# A minibinder against a DUF3006 domain-containing protein

The target is a DUF3006 domain-containing protein from Selenomonadales.

Target sequence: MKVRAVIDRFEGSKAVLLVGEDETQVSWPCCSLPGEAAEGDILQITLQVDQQATSAARLEAENLLKEIVKRNQES

Starting binder: NMNEIVDIHEVIAVYRKAAELAAEYLGMELLEFRYDSEERIIYVRVRDKDKILRVEIDLRGGPVTRADLERHARNLVNALIAFKRAN

The two are predicted to dock like this:
Amino acid sequence: MKVRAVIDRFEGSKAVLLVGEDETQVSWPCCSLPGEAAEGDILQITLQVDQQATSAARLEAENLLKEIVKRNQES
Amino acid sequence: NMNEIVDIHEVIAVYRKAAELAAEYLGMELLEFRYDSEERIIYVRVRDKDKILRVEIDLRGGPVTRADLERHARNLVNALIAFKRAN
């Protein structure tokens, strides 16, 4: 998914972004911007679900639950 | 490596899935799972019939190791099991 934003201004370690058609104000860490980014620059923000990390978290939770249930059945 | 620090995003994802799966396994409804990053506490609420259990996972002790992740998950699920048995 792609979202358009503009860097409205910098405030210390944060940048104020105006995000999307609604121009929603978002406080964004400057360390999470391209090093060349400046006030007035237009950003294209690409978002995607990290399917591998999400699936890994589910698998780990499943494995933990199975071990806990097994332990409870053995006591 | 059980001493490895687990990224906070993975910690939250694993605990949420553990709560969801445990509630499903026990036939309970997961009413709330919420991380408060200022307090560094995860709040969990489940319902079984007409009773509600509240569980807190306290992350204020510092970075979460792999061992801590497993211990907190075990404590959460055991609390849900105990709640089901008492109800």

All structures and binding outcomes here are computed predictions, not experimental measurements.

## Both binder helices against the target helix

The first design is K17F/R74Y. On binder helix 1, K17 lies against the target's R58, and on helix 2, R74 rests on the target's I68 near R71, so each puts a positive charge beside another.

Given K17F/R74Y, predicted binding rises, and this becomes the running best. F17 spreads over the target's T54, A57 and R58, while Y74 lies along I68 and R71. Relief of charge repulsion is a likely reason, though the shares of the two substitutions cannot be separated.

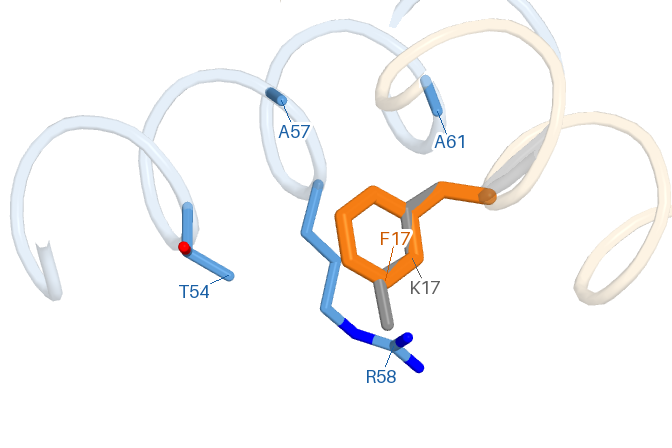
K17F, with the old side chain in gray, the new one in orange, and target residues T54, A57, R58 and A61 in blue. Only one of the repeated predictions is pictured each time, with dashes for its possible hydrogen bonds; the text counts only contacts that most of the models share.

Next is E10L/E20N/Y25F, all on helix 1. E10 sits near the like-charged target residue E60, E20 grazes the target's R58, and Y25 rests on its V69.

Against the running best, this variant is predicted to bind more weakly, and it is dropped. L10 touches the target's A57, F25 keeps V69, and N20 has no lasting contact. These modest changes do not show which substitution is responsible.

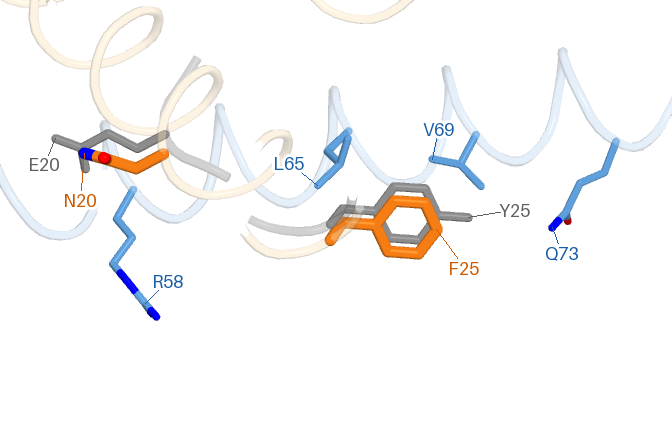
Y25F and E20N, with target residues R58, L65, V69 and Q73.

## Helix 1 and the target from T54 to A61

E10Y, on its own, replaces the binder glutamate that sits close to the target's E60.

For this variant the predicted affinity improves, and E10Y is carried forward. The tyrosine packs against the target's A56, A57 and E60, with hydrogen bonds to E60 and the backbone of A56. The gain plausibly comes from exchanging a repelled carboxylate for a neutral ring that both covers surface and donates a hydrogen bond.

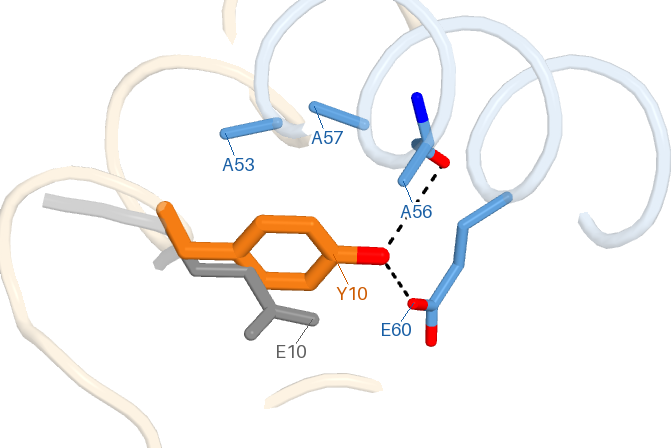
E10Y, with target residues A53, A56, A57 and E60.

F17N puts a small amide in place of the ring covering the target's T54, A57 and R58.

Predicted binding is about flat, so F17 stays. N17 touches only the target's R58, but also hydrogen-bonds to it. That bond may offset the lost packing, or the position may mainly need to be free of positive charge.

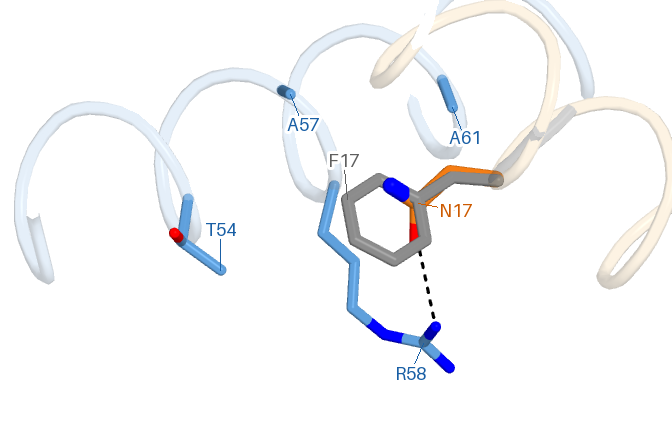
F17N, with target residues T54, A57, R58 and A61.

## The middle of the interface and its flanks

Y10H/A18L/E70R involves both binder helices. Y10 contacts the target's A56, A57 and E60, A18 only just reaches its A61, and E70 lies on its L64.

The predicted effect on binding is favorable, and all three join the running best. H10 gives up the target's A56 but keeps A57 and the hydrogen bond to E60. L18 packs against the target's A61 and L65, and R70 forms a salt bridge with its E67, albeit near R71. The binder's A73 now meets L64 on the target, and Y74 adds packing and a hydrogen bond with E67. A better-filled hydrophobic center and the new ion pair are both plausible contributors.

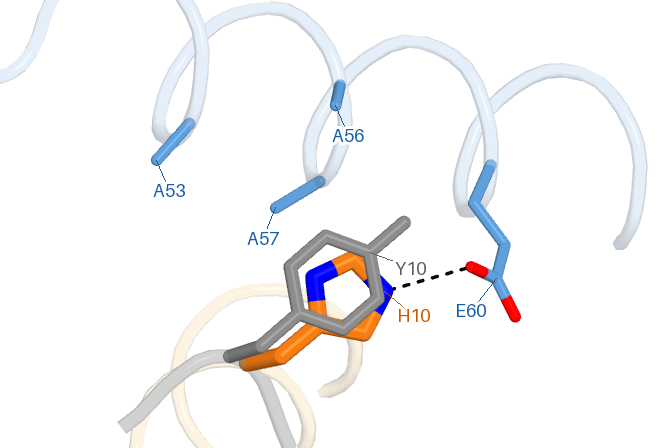
Y10H, with target residues A53, A56, A57 and E60.

Y25K/A73F/Y74S follows. Y25 rests on the target's V69 and A73 on its L64, while Y74 spans its E67, I68 and R71.

The model suggests that this leaves affinity far lower than before, and the design is set aside. K25 still reaches the target's V69 and F73 its L64, but S74 scarcely meets I68 and R71, and the binder's R85 loses a hydrogen bond to the target's N72. Lost tyrosine packing, crowding at position 73 and a charge beside valine could each contribute.

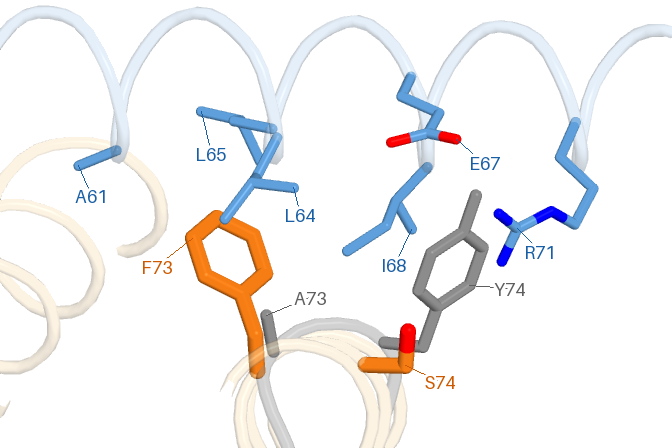
Y74S and A73F, with target residues A61, L64, L65, E67, I68 and R71.

L21M changes a helix 1 leucine that sits against the target's A61 and E62.

With this substitution, modelled binding stays roughly level, and L21 is retained. Methionine keeps both contacts and extends to the target's R58. Either hydrophobic chain seems to cover this patch adequately.

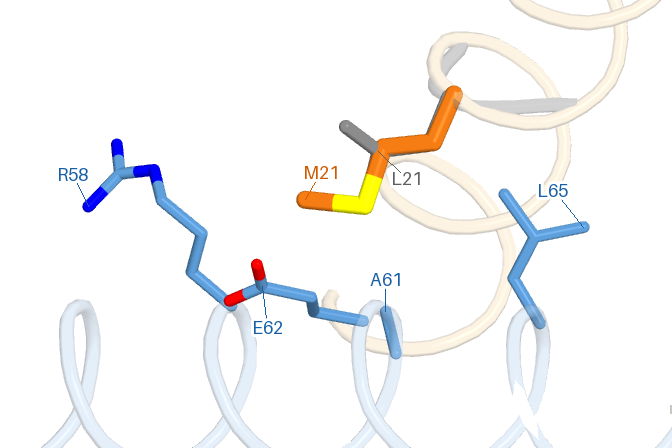
L21M, with target residues R58, A61, E62 and L65.

Y25H places a smaller, more polar ring where the binder's tyrosine meets the target's V69.

The variant and the running best are predicted to bind about equally, so Y25 stays. H25 only brushes the target's L65 and V69, which suggests that close packing at this edge contributes little.

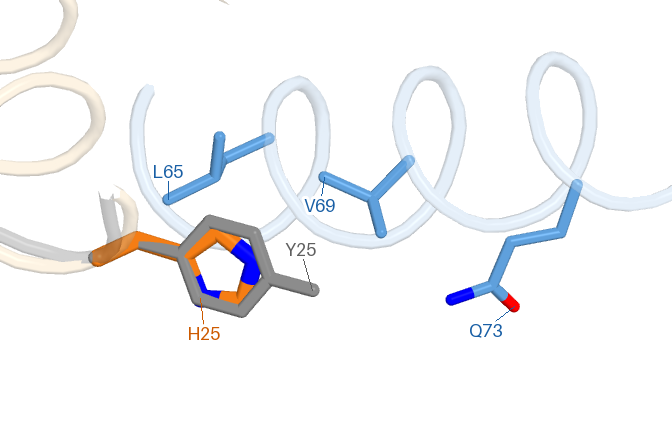
Y25H, with target residues L65, V69 and Q73.

A73W replaces the helix 2 methyl group that touches the target's L64 with an indole.

The computed affinity declines sharply, and alanine is kept. W73 contacts the target's L64 and I68, but the binder's V77 loses its hold on L65. The ring probably props the helices apart where they need to approach closely. That would also fit the large drop in the design containing A73F.

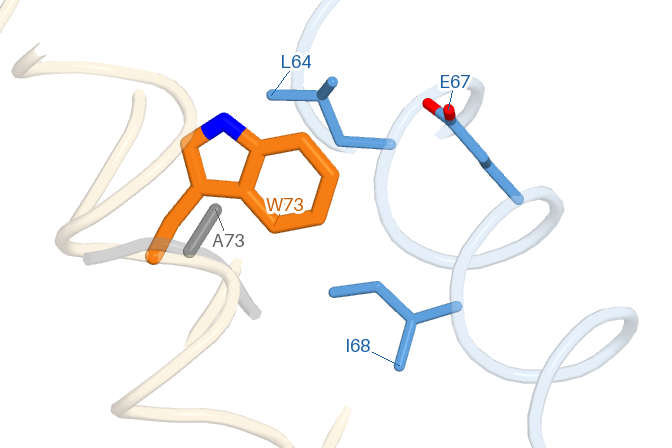
A73W, with target residues L64, E67 and I68.

## Around the target's R58, E60 and R71

F17I/A82E pairs a change to the ring over the target's T54, A57 and R58 with one at A82, a binder position without a stable target contact.

Predicted binding comes out essentially flat, and neither substitution is kept. I17 covers the target's A57, R58 and A61, while E82 finds no partner. Together with F17N, this suggests that position 17 accepts quite varied uncharged side chains.

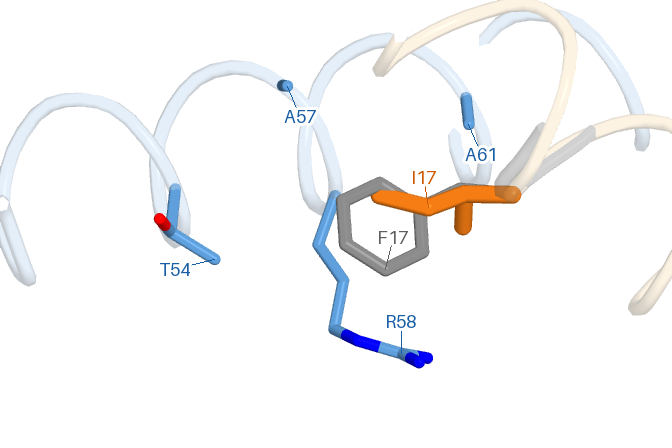
F17I, with target residues T54, A57, R58 and A61.

In H10Y/Y74E, the outgoing histidine touches the target's A57 and hydrogen-bonds to E60. The outgoing tyrosine lies across the target's E67, I68 and R71, hydrogen-bonding to E67.

The computed effect on binding is about neutral, so the running best stands. Y10 recovers its earlier contacts, including the target's A56 backbone, and E74 keeps I68 while forming a salt bridge with R71. The ion pair may stand in for the ring, although opposing effects of the two substitutions could also cancel.

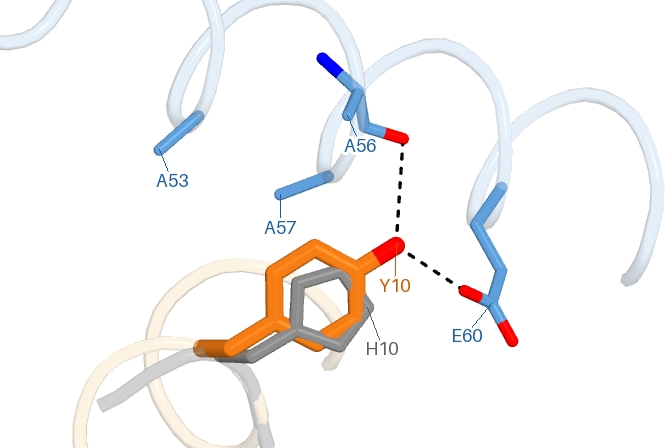
H10Y, with target residues A53, A56, A57 and E60.

A13L/A22Y/Y74H alters that same tyrosine and two helix 1 alanines. A13 lightly touches the target's A57, and A22 its L65.

The model puts affinity much lower than before, and none of these is adopted. L13 reaches the target's T54 and A57, Y22 reaches its L65 and V69, and H74 keeps I68 and R71 but not E67. Meanwhile the binder's Y25, A73 and I81 lose their packing on the target's V69, L64 and N72, respectively. Added bulk may shift the way the binder sits, though the change at position 74 could matter too.

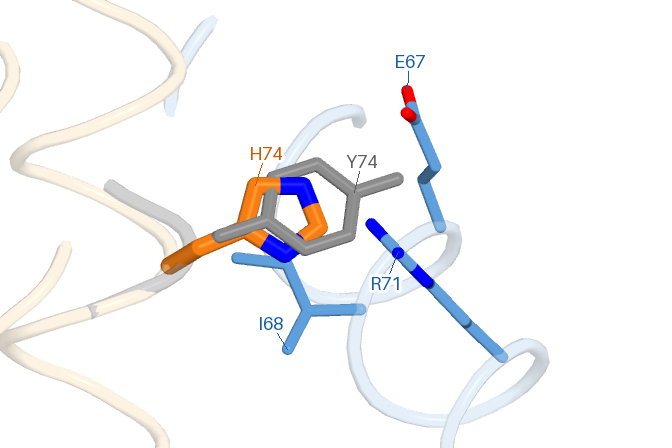
Y74H, with target residues E67, I68 and R71.

## The end of helix 2 and the central contacts

R85S shortens an arginine near the binder's C terminus that hydrogen-bonds to the target's N72.

Given R85S, predicted binding stays about level, and R85 remains. Serine makes no persistent contact, so the bond appears dispensable, as is common for a flexible side chain at the rim of an interface.

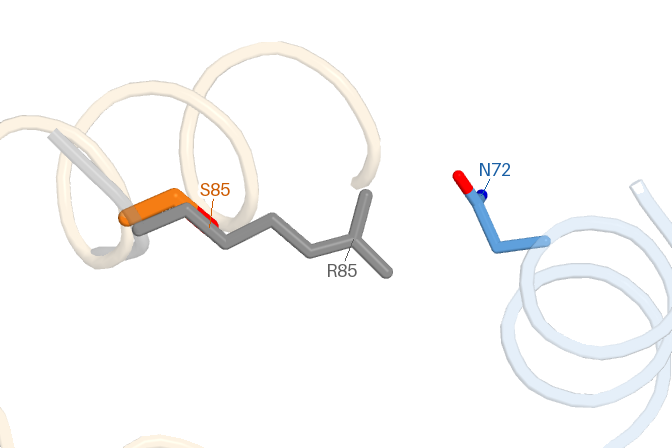
R85S, with target residue N72.

V14L/L21E/I81K changes three hydrophobic binder residues. V14 sits among the target's A57, E60 and A61, L21 against its A61 and E62, and I81 against its N72.

This variant is expected to bind more weakly than the running best and is not kept. L14 shifts to the target's E60, A61 and L64. E21 hydrogen-bonds to the backbone of the target's E62 but brings two negative charges together, and K81 hardly reaches N72. The binder's A73 and R85 also lose their contacts. Repulsion and disturbed packing are both reasonable explanations.

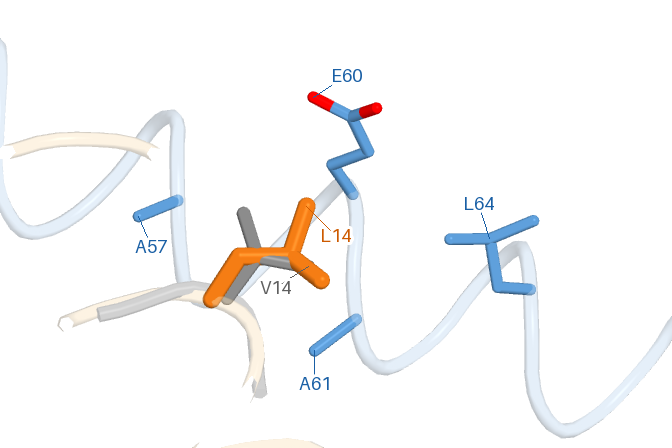
V14L, with target residues A57, E60, A61 and L64.

A73L/Y74Q/R85W is confined to helix 2. A73 touches the target's L64, Y74 covers its E67, I68 and R71, and R85 bonds to its N72.

Predicted binding is down, and the running best is unchanged. L73 only skims the target's L64 and I68, while Q74 keeps I68 and hydrogen-bonds to R71. W85 has no settled contact, and the binder's I81 leaves N72. The result again fits a preference for a small residue at 73, without isolating it.

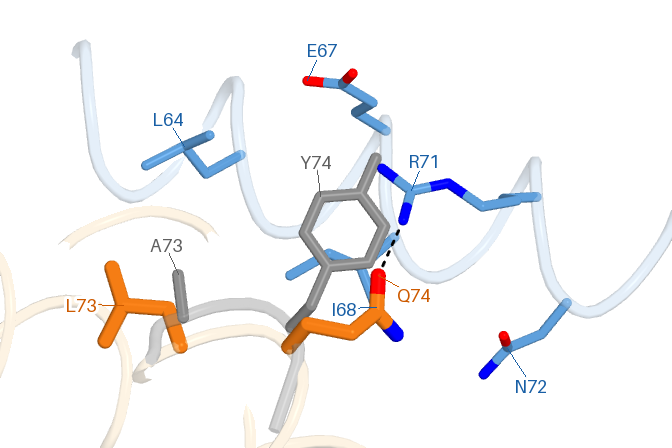
Y74Q and A73L, with target residues L64, E67, I68, R71 and N72.

## The charged rim and the patch around the target's L65

E20H/R66A replaces two charged binder residues. E20 grazes the target's R58, and R66 forms a salt bridge with its E60.

The predicted effect on binding is roughly neutral, and neither substitution is carried forward. Neither H20 nor A66 holds a target contact. The salt bridge probably adds little, perhaps because water competes well for both charges.

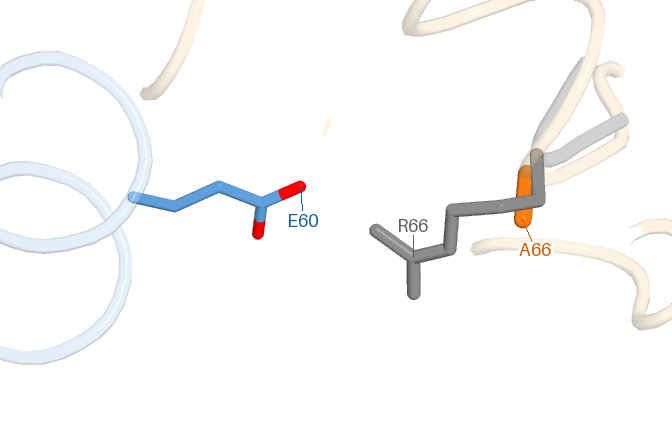
R66A, with target residue E60.

L18F/V77E approaches the target's L65 from both binder helices. Both old residues touch it, with L18 also on the target's A61 and V77 on its I68.

The model suggests that affinity ends up lower than before, so the running best holds. F18 contacts the target's A61, L64, L65 and I68, whereas E77 keeps only I68. The binder's A73 loses the target's L64, and N78 and I81 both lose N72. A carboxylate is costly to bury on a hydrophobic patch, and the larger ring may displace helix 2, so either could account for the decline.

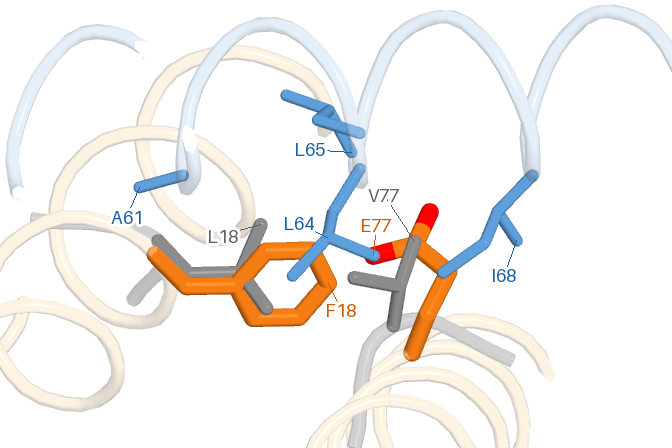
L18F and V77E, with target residues A61, L64, L65 and I68.

## The interface as a whole

The best design overall is the one reached with Y10H/A18L/E70R. It differs from the start by E10H/K17F/A18L/E70R/R74Y, is predicted to bind far better, and has a confidently modelled interface.

Final binder: NMNEIVDIHHVIAVYRFLAELAAEYLGMELLEFRYDSEERIIYVRVRDKDKILRVEIDLRGGPVTRADLRRHAYNLVNALIAFKRAN

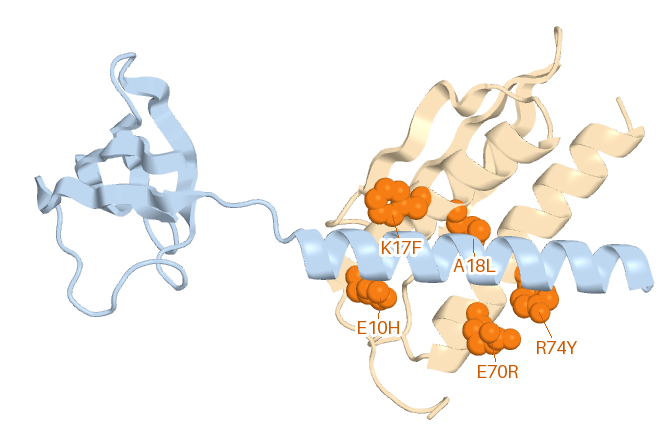
The final complex, with the target in pale blue, the binder in pale orange, and side chains that differ from the start as orange spheres.

The predictions favor two binder helices seated closely on the target's hydrophobic stripe of A57, A61, L64, L65 and I68. The binder's V14, L18, L21 and V77 cover it with medium-sized aliphatic side chains, and methionine also serves at 21. Position 73 does best as alanine, since every design that enlarges it is predicted to bind worse.

Around that core, the predictions favor side chains compatible with the target's charges. Binder position 10 suits a hydrogen-bonding ring, histidine or tyrosine, facing the target's E60, and position 17 suits an uncharged residue beside its R58. Position 74 suits a side chain that covers the target's I68 and engages E67 or R71, as tyrosine does, or glutamate in the company of Y10. Designs with serine, histidine or glutamine there fare worse, though each carries other substitutions. Arginine at 70 pairs with the target's E67, while the binder's rim contacts from 25, 66 and 85 appear to matter less.

The predictions argue against like charges facing each other, bulk at 73 and, less certainly, larger residues at 13 and 22 or acids at 21 and 77. A bigger side chain that gains contacts of its own is a poor trade when its neighbors lose theirs.